The target is a bacterial type II toxin-antitoxin system RelE/ParE family toxin.

Target sequence: MKREVVLSPAATRQFRALRAYDQGLLREAMKTQLQDDDAMQENRNRFRLRRPSEFADFELRARDLRVFYRVAQDQVQVALIGRKRGNALIVEGRRFVL

Starting nanobody (VHH) binder, numbered sequentially along the chain: EVQLVESGGGLVQPGGSLTLSCAASGFTLGNGYVAWYRQAPGKKRELVAGILGGSFTLYMDSVKGRFTISRDNAKNSVYLQMNSLRAEDTAVYYCATDYTTGGRYTFGGFFLWGQGTLVTVSS

A model of the two together, with the target as the first chain:
Amino acid sequence: MKREVVLSPAATRQFRALRAYDQGLLREAMKTQLQDDDAMQENRNRFRLRRPSEFADFELRARDLRVFYRVAQDQVQVALIGRKRGNALIVEGRRFVL
Amino acid sequence: EVQLVESGGGLVQPGGSLTLSCAASGFTLGNGYVAWYRQAPGKKRELVAGILGGSFTLYMDSVKGRFTISRDNAKNSVYLQMNSLRAEDTAVYYCATDYTTGGRYTFGGFFLWGQGTLVTVSS
């Protein structure tokens, strides 16, 4: 059964800060990789985080975009969205070091 | 009565330090996302640092190594320790957090903001 993909309020802000092209790319990736497929199964685009946390167990990769999420019984819960740049993550238009 | 209250702002000389506090009342912050933003006059509000869960932290490049975000769930608070302050750090600082009823990410949640605390770095 397909799960609903929901964005936290913070993730919604982060998504809206992306340019329109990247929003489209990410919508398609979330639909095909998280909603229409098994979001808990690793593949070339979905990875289990090495240091799981209370907010996310997985990351989805779509080009340089990154979606940090966890799976509840009926939802894929997206907690953070950013763009990978080297060893940094761009979040809401600013560069952050992990 | 649901609110975030910032405190700890003030006037400080370059190179000085301040600790900002963000206290939640009327709800529990838990391990949810909490972020510090700042807004200088005439500029857009910008994300400075964030903490998600117990220990996942983000710092904007210009503050990394100088600022430390931390969480104390017993006090229902998040802190921003600011060291080696510079004139460009002058701004109103806001904390903000995901507010979601029942602890789930749903359309019913919103991004809750505090009222802000002014930090002025001036010689």

All structures and binding outcomes here are computational predictions, and none comes from an experiment.

## Design 1: F111V

Q: In the binder's CDR3, F111 rests against target P9, A10 and R13. How does F111V compare with the starting design, our first template?

A: It scores far below the template, which is kept. The model cannot place the variant reliably. Valine is probably too short to cover the helical patch that the phenyl ring spans.

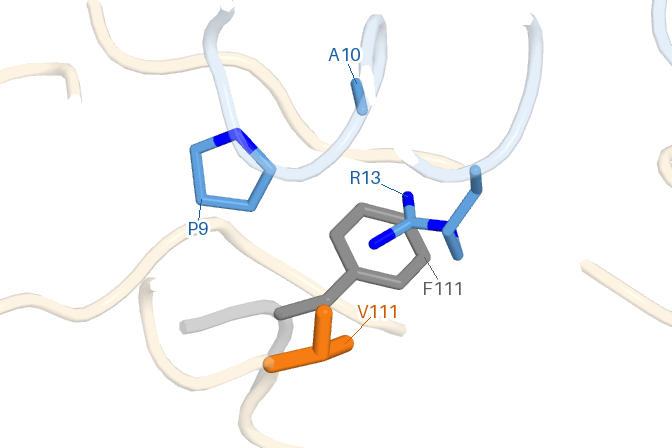
F111V beside target P9, A10 and R13, with the old side chain gray, the new one orange and target residues blue. In every panel, a dashed line is a polar contact in that particular model; some don't hold up in repeat predictions, and the text doesn't count them.

## Design 2: L58N+D98L

Q: Binder L58 in CDR2 touches target L80 and F96. Binder D98 in CDR3 meets target P9 and A10, hydrogen bonding to the A10 backbone. What does L58N+D98L do?

A: The pair is computed to be strongly unfavorable and is dropped. No dependable binding geometry emerges. Asparagine brings polarity to a greasy patch and leucine cannot supply aspartate's hydrogen bond, so either could be responsible.

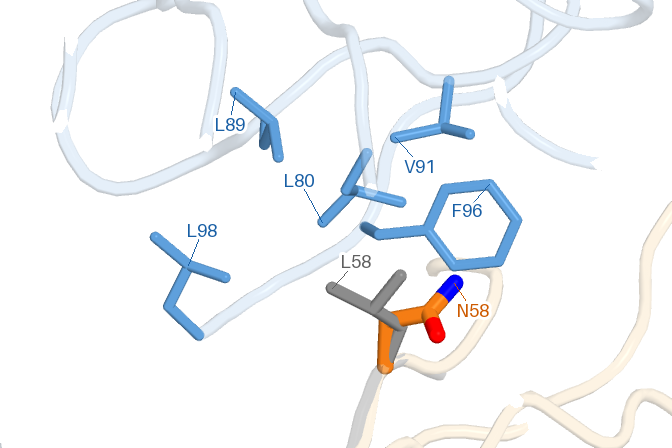
L58N laid onto the template's pose, near target L80, V91 and F96.

## Design 3: Y33R+Y105A

Q: Binder Y33 in CDR1 contacts target A10, while Y105 in CDR3 contacts target S8 and Q77. What follows from Y33R+Y105A?

A: By the model, this design is much less likely to bind, so the template stays. Its placement is uncertain. Losing aromatic packing is a plausible cause, though the two substitutions cannot be separated.

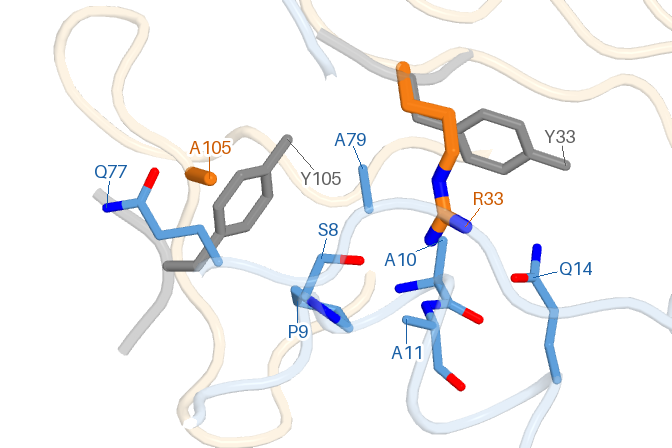
Y33R+Y105A overlaid on the template's pose, near target S8, A10 and Q77.

## Design 4: G54H+T100F

Q: G54 in the binder's CDR2 has no lasting target contact, and T100 in CDR3 touches target P9. How does G54H+T100F fare?

A: It scores above the template and replaces it. Binder H54 only grazes target E54, while binder F100 covers target S8 as well as P9. The broader phenyl surface may explain the gain, but neither substitution is tested alone.

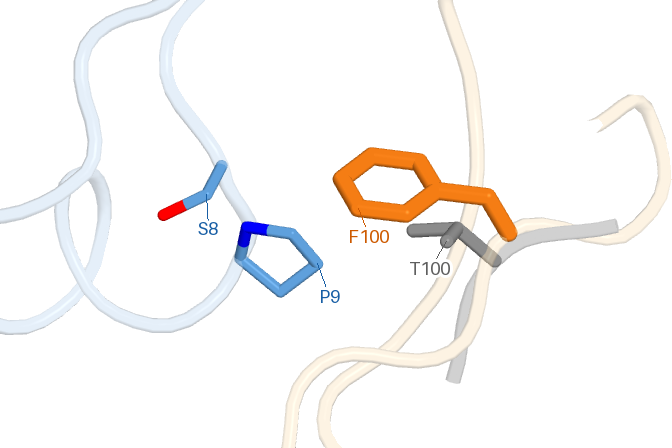
T100F beside target S8 and P9.

## Design 5: R104S+F110E

Q: In CDR3, binder R104 lies near the similarly charged target R70, and binder F110 brushes target P9. What is the effect of R104S+F110E?

A: The design scores far below the template and is set aside. The model finds no convincing complex. Removing a charge repulsion would ordinarily help, so suspicion falls on losing F110, whose ring may support the loop.

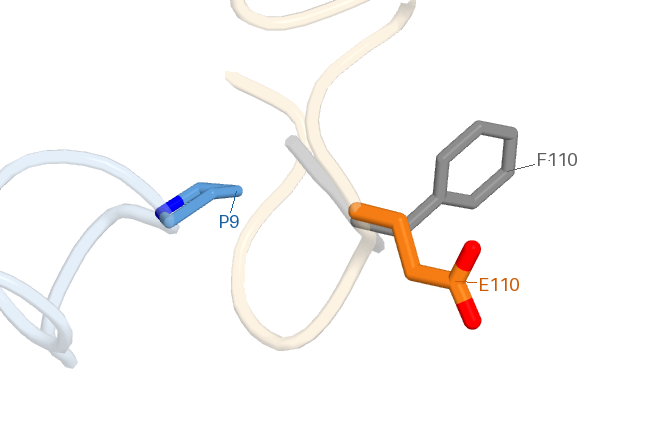
F110E beside target P9.

## Design 6: D98L+T106S

Q: In this template, binder D98 touches target P9 and A10 and hydrogen bonds to S8 and the A10 backbone. Binder T106, also in CDR3, just reaches target Q75. What does D98L+T106S bring?

A: It is computed to be highly unfavorable, leaving the template unchanged. As in design 2, a variant carrying D98L cannot be placed reliably. Lost hydrogen bonds seem a likelier cause than trimming a methyl group from threonine.

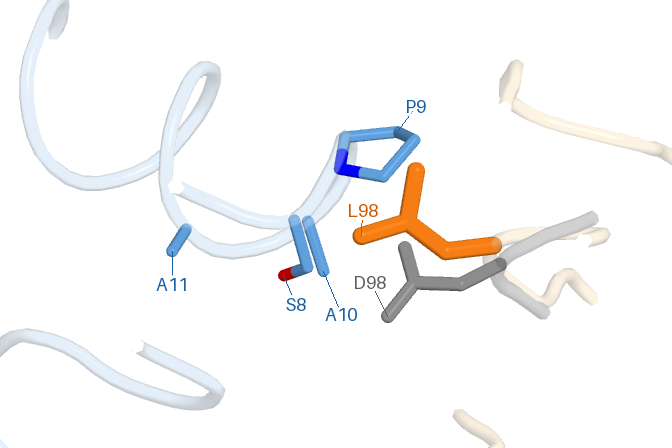
D98L laid onto the template's pose, near target S8, P9 and A10.

## Design 7: T106N+F110E

Q: Binder T106 and F110 make only glancing contact with target Q75 and P9, respectively. How does T106N+F110E compare?

A: It is far less likely to bind, by the model, and is not kept. Binder N106 skims target L7, and binder E110 skims P9. Binder F107 gains contact with target L7, but binder F100 loses target S8 and P9. These shifts suggest a rearranged CDR3, perhaps caused by F110E, which design 5 shares.

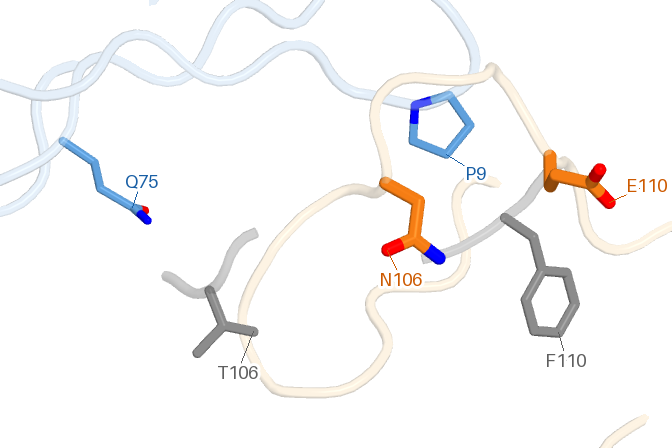
T106N+F110E with target P9 and Q75.

## Design 8: L52W+T106N

Q: Binder L52 in CDR2 sits against target F55 and A79, while binder T106 lightly touches target Q75. What happens with L52W+T106N?

A: The pair is computed to be favorable, and this design becomes the template. Binder W52 contacts target F55 and L80, while its neighbor F56 gives up target L80 and L98. Binder N106 has no persistent contact. The large indole plausibly suits this hydrophobic patch, although its contribution is not isolated here.

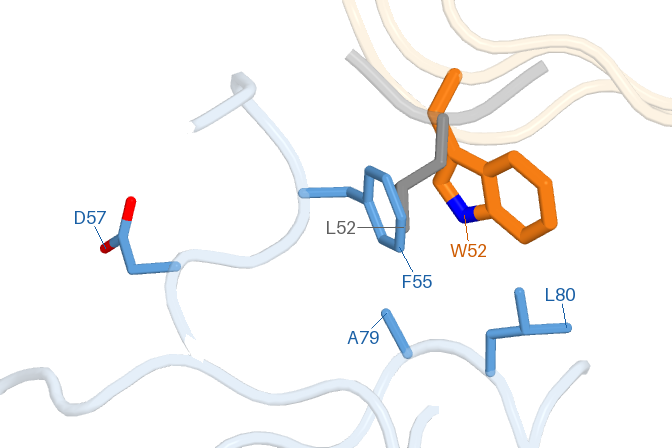
L52W among target F55, A79 and L80.

## Design 9: W52M+D98F

Q: Binder W52 now rests on target F55 and L80. Binder D98 touches target P9 and hydrogen bonds to the A10 backbone. Where does W52M+D98F rank?

A: It scores far below the template, which stands. No reliable arrangement is predicted. Methionine lacks the indole's broad face, and phenylalanine puts bulk at a polar site, so both may contribute.

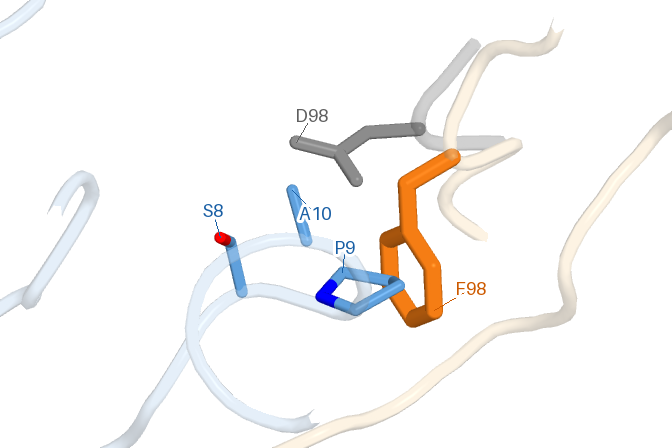
D98F overlaid on the template's pose, near target S8, P9 and A10.

## Design 10: F107R

Q: Binder F107 in CDR3 lies against target strand residues V6, L7, S8, Q77 and V78. What does F107R do?

A: The design is more likely to bind, by the model, and is the new template. Binder R107 forms a salt bridge with target E4 and a hydrogen bond to the V5 backbone. Binder Y105 also gains a backbone hydrogen bond with target Q75. Arginine's long, charged side chain apparently finds polar partners that outweigh the lost packing.

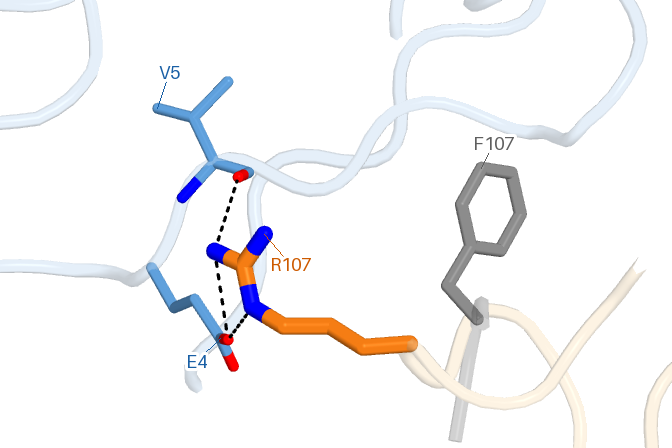
F107R near target E4 and V5, with the old binder laid onto the new pose.

## Design 11: N31S+Y105F

Q: Binder N31 in CDR1 touches and hydrogen bonds to target E54. Binder Y105 contacts target V6, S8 and Q77, with a backbone hydrogen bond to Q75. How does N31S+Y105F fare?

A: It scores about level with the template, which is retained. Binder S31 loses steady contact, while binder F105 covers target V6, L7, S8 and Q77 without the Q75 bond. Binder R107 adds packing against target E4 and V6, and binder F100 loses target S8. The gains and losses may cancel.

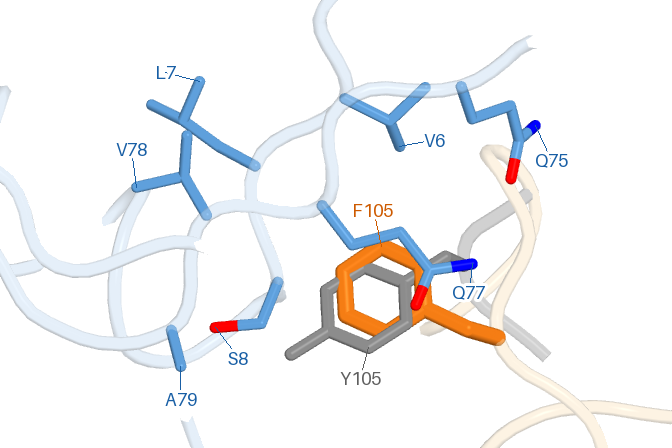
Y105F beside target V6, L7, S8 and Q77.

## Design 12: Y59L+D98V

Q: Binder Y59 in CDR2 shares a backbone-to-backbone hydrogen bond with target V97, and binder D98 engages target P9 and the A10 backbone. What comes of Y59L+D98V?

A: The combination is computed to be strongly unfavorable and is discarded. The model settles on no trustworthy complex. Leucine could in principle keep a backbone bond, so losing aspartate is the likelier cause.

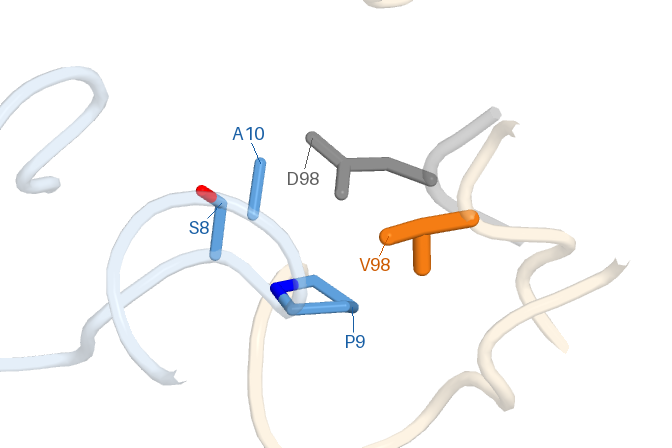
D98V laid onto the template's pose, near target S8, P9 and A10.

## Design 13: W52I

Q: Binder W52 spans target F55 and L80. What does W52I do on its own?

A: It scores far below the template, so tryptophan stays. Binder I52 keeps target F55 but misses L80, and binder Y59 loses its backbone bond to target V97. The indole's reach may help seat CDR2, consistent with the lower standing of the designs carrying leucine or methionine here.

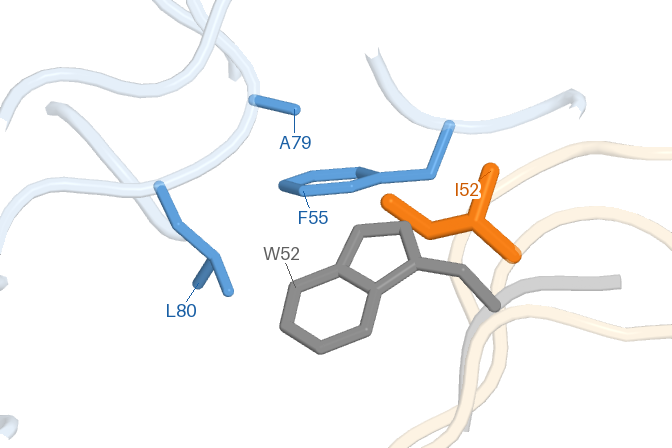
W52I with target F55, A79 and L80.

## Design 14: F100H+G109A

Q: In CDR3, binder F100 covers target S8 and P9, and binder G109 grazes that same proline. How does F100H+G109A compare?

A: By the model, it is about as likely to bind, and the template is unchanged. Binder H100 makes no lasting contact, but binder A109 now packs against target P9. The hydrogen bonds from binder Y105 and R107 to target Q75 and V5 disappear. The added methyl may compensate in part, but the contacts do not fully explain the tie.

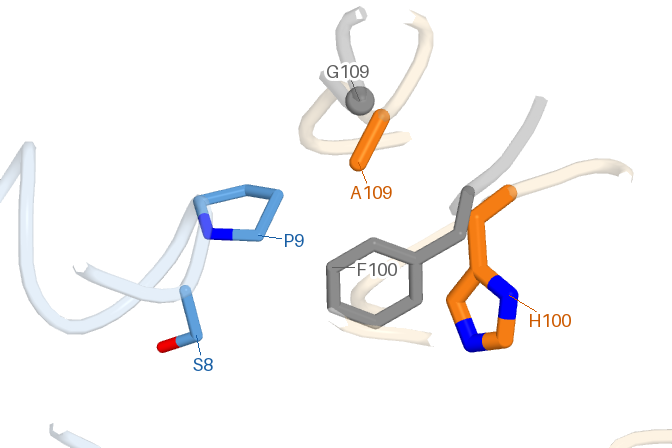
F100H+G109A beside target S8 and P9.

## Design 15: D98G

Q: Binder D98 lies against target P9 and hydrogen bonds to the A10 backbone. What is the effect of D98G?

A: This single substitution is computed to be very unfavorable, and aspartate is kept. The variant has no dependable placement. Glycine adds no bulk, so crowding alone cannot explain the pattern at this position. Like leucine, phenylalanine and valine, it lacks the carboxylate that probably anchors the binder at the start of the target helix.

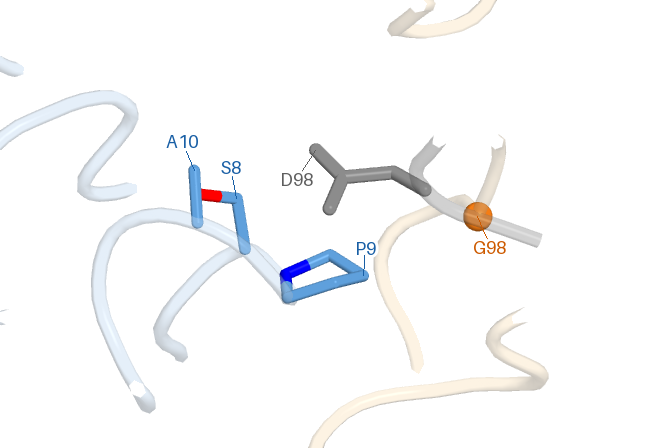
D98G near target S8, P9 and A10.

## Design 16: Y59F+N106D

Q: Binder Y59 bonds through its backbone to target V97, and binder N106 brushes target V6. What does Y59F+N106D change?

A: The pair is computed to be roughly neutral and is not adopted. Both contacts persist, suggesting that neither the tyrosine hydroxyl nor the charge at binder position 106 matters much.

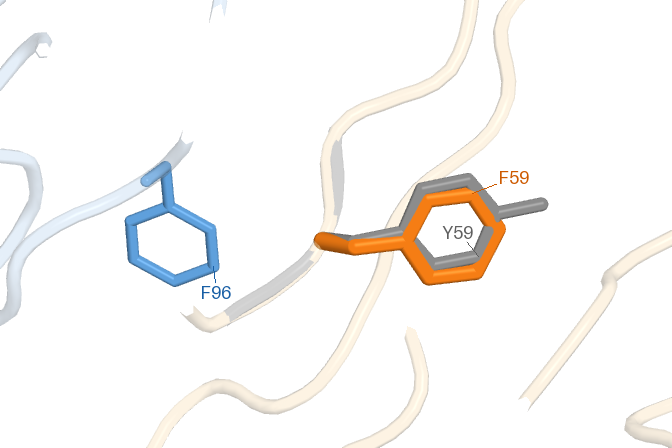
Y59F beside target F96.

## What the predictions favor

The best binder is design 10, which carries L52W+G54H+T100F+T106N+F107R. It scores far above the start, with a confidently predicted interface.

Final sequence: EVQLVESGGGLVQPGGSLTLSCAASGFTLGNGYVAWYRQAPGKKRELVAGIWGHSFTLYMDSVKGRFTISRDNAKNSVYLQMNSLRAEDTAVYYCATDYFTGGRYNRGGFFLWGQGTLVTVSS

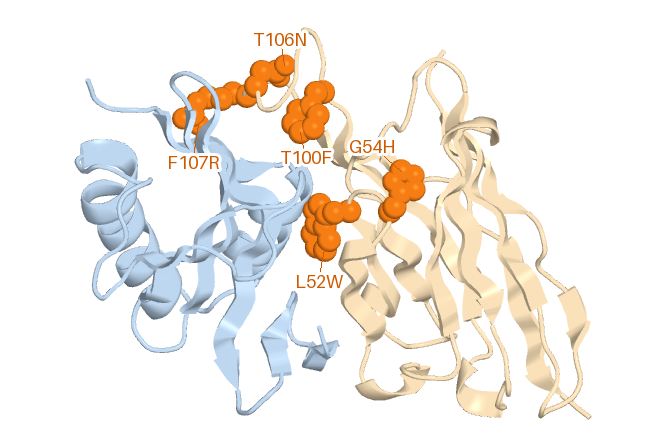
The final complex, with the target pale blue, the binder pale orange and side chains that differ from the start as orange spheres.

Single substitutions give the clearest guidance. The predictions favor aspartate at binder position 98 for the target's A10 backbone, an aromatic ring at 111 over target P9, A10 and R13, tryptophan at 52 across target F55 and L80, and arginine at 107 near target E4.

Paired substitutions more tentatively support a hydrophobic side chain at binder position 58 and rings at 33, 105 and 110. Binder F100 arrives in a favorable pair but can give way to histidine alongside G109A. Binder positions 31 and 106 appear tolerant, as does tyrosine-to-phenylalanine exchange at 59 and 105. Framework contacts, including salt bridges from binder E46 and D61 to target R94 and R95, are untested.

For predicted binding, avoid replacing binder D98, shrinking W52 or F111 and, less certainly, putting a negative charge at binder position 110.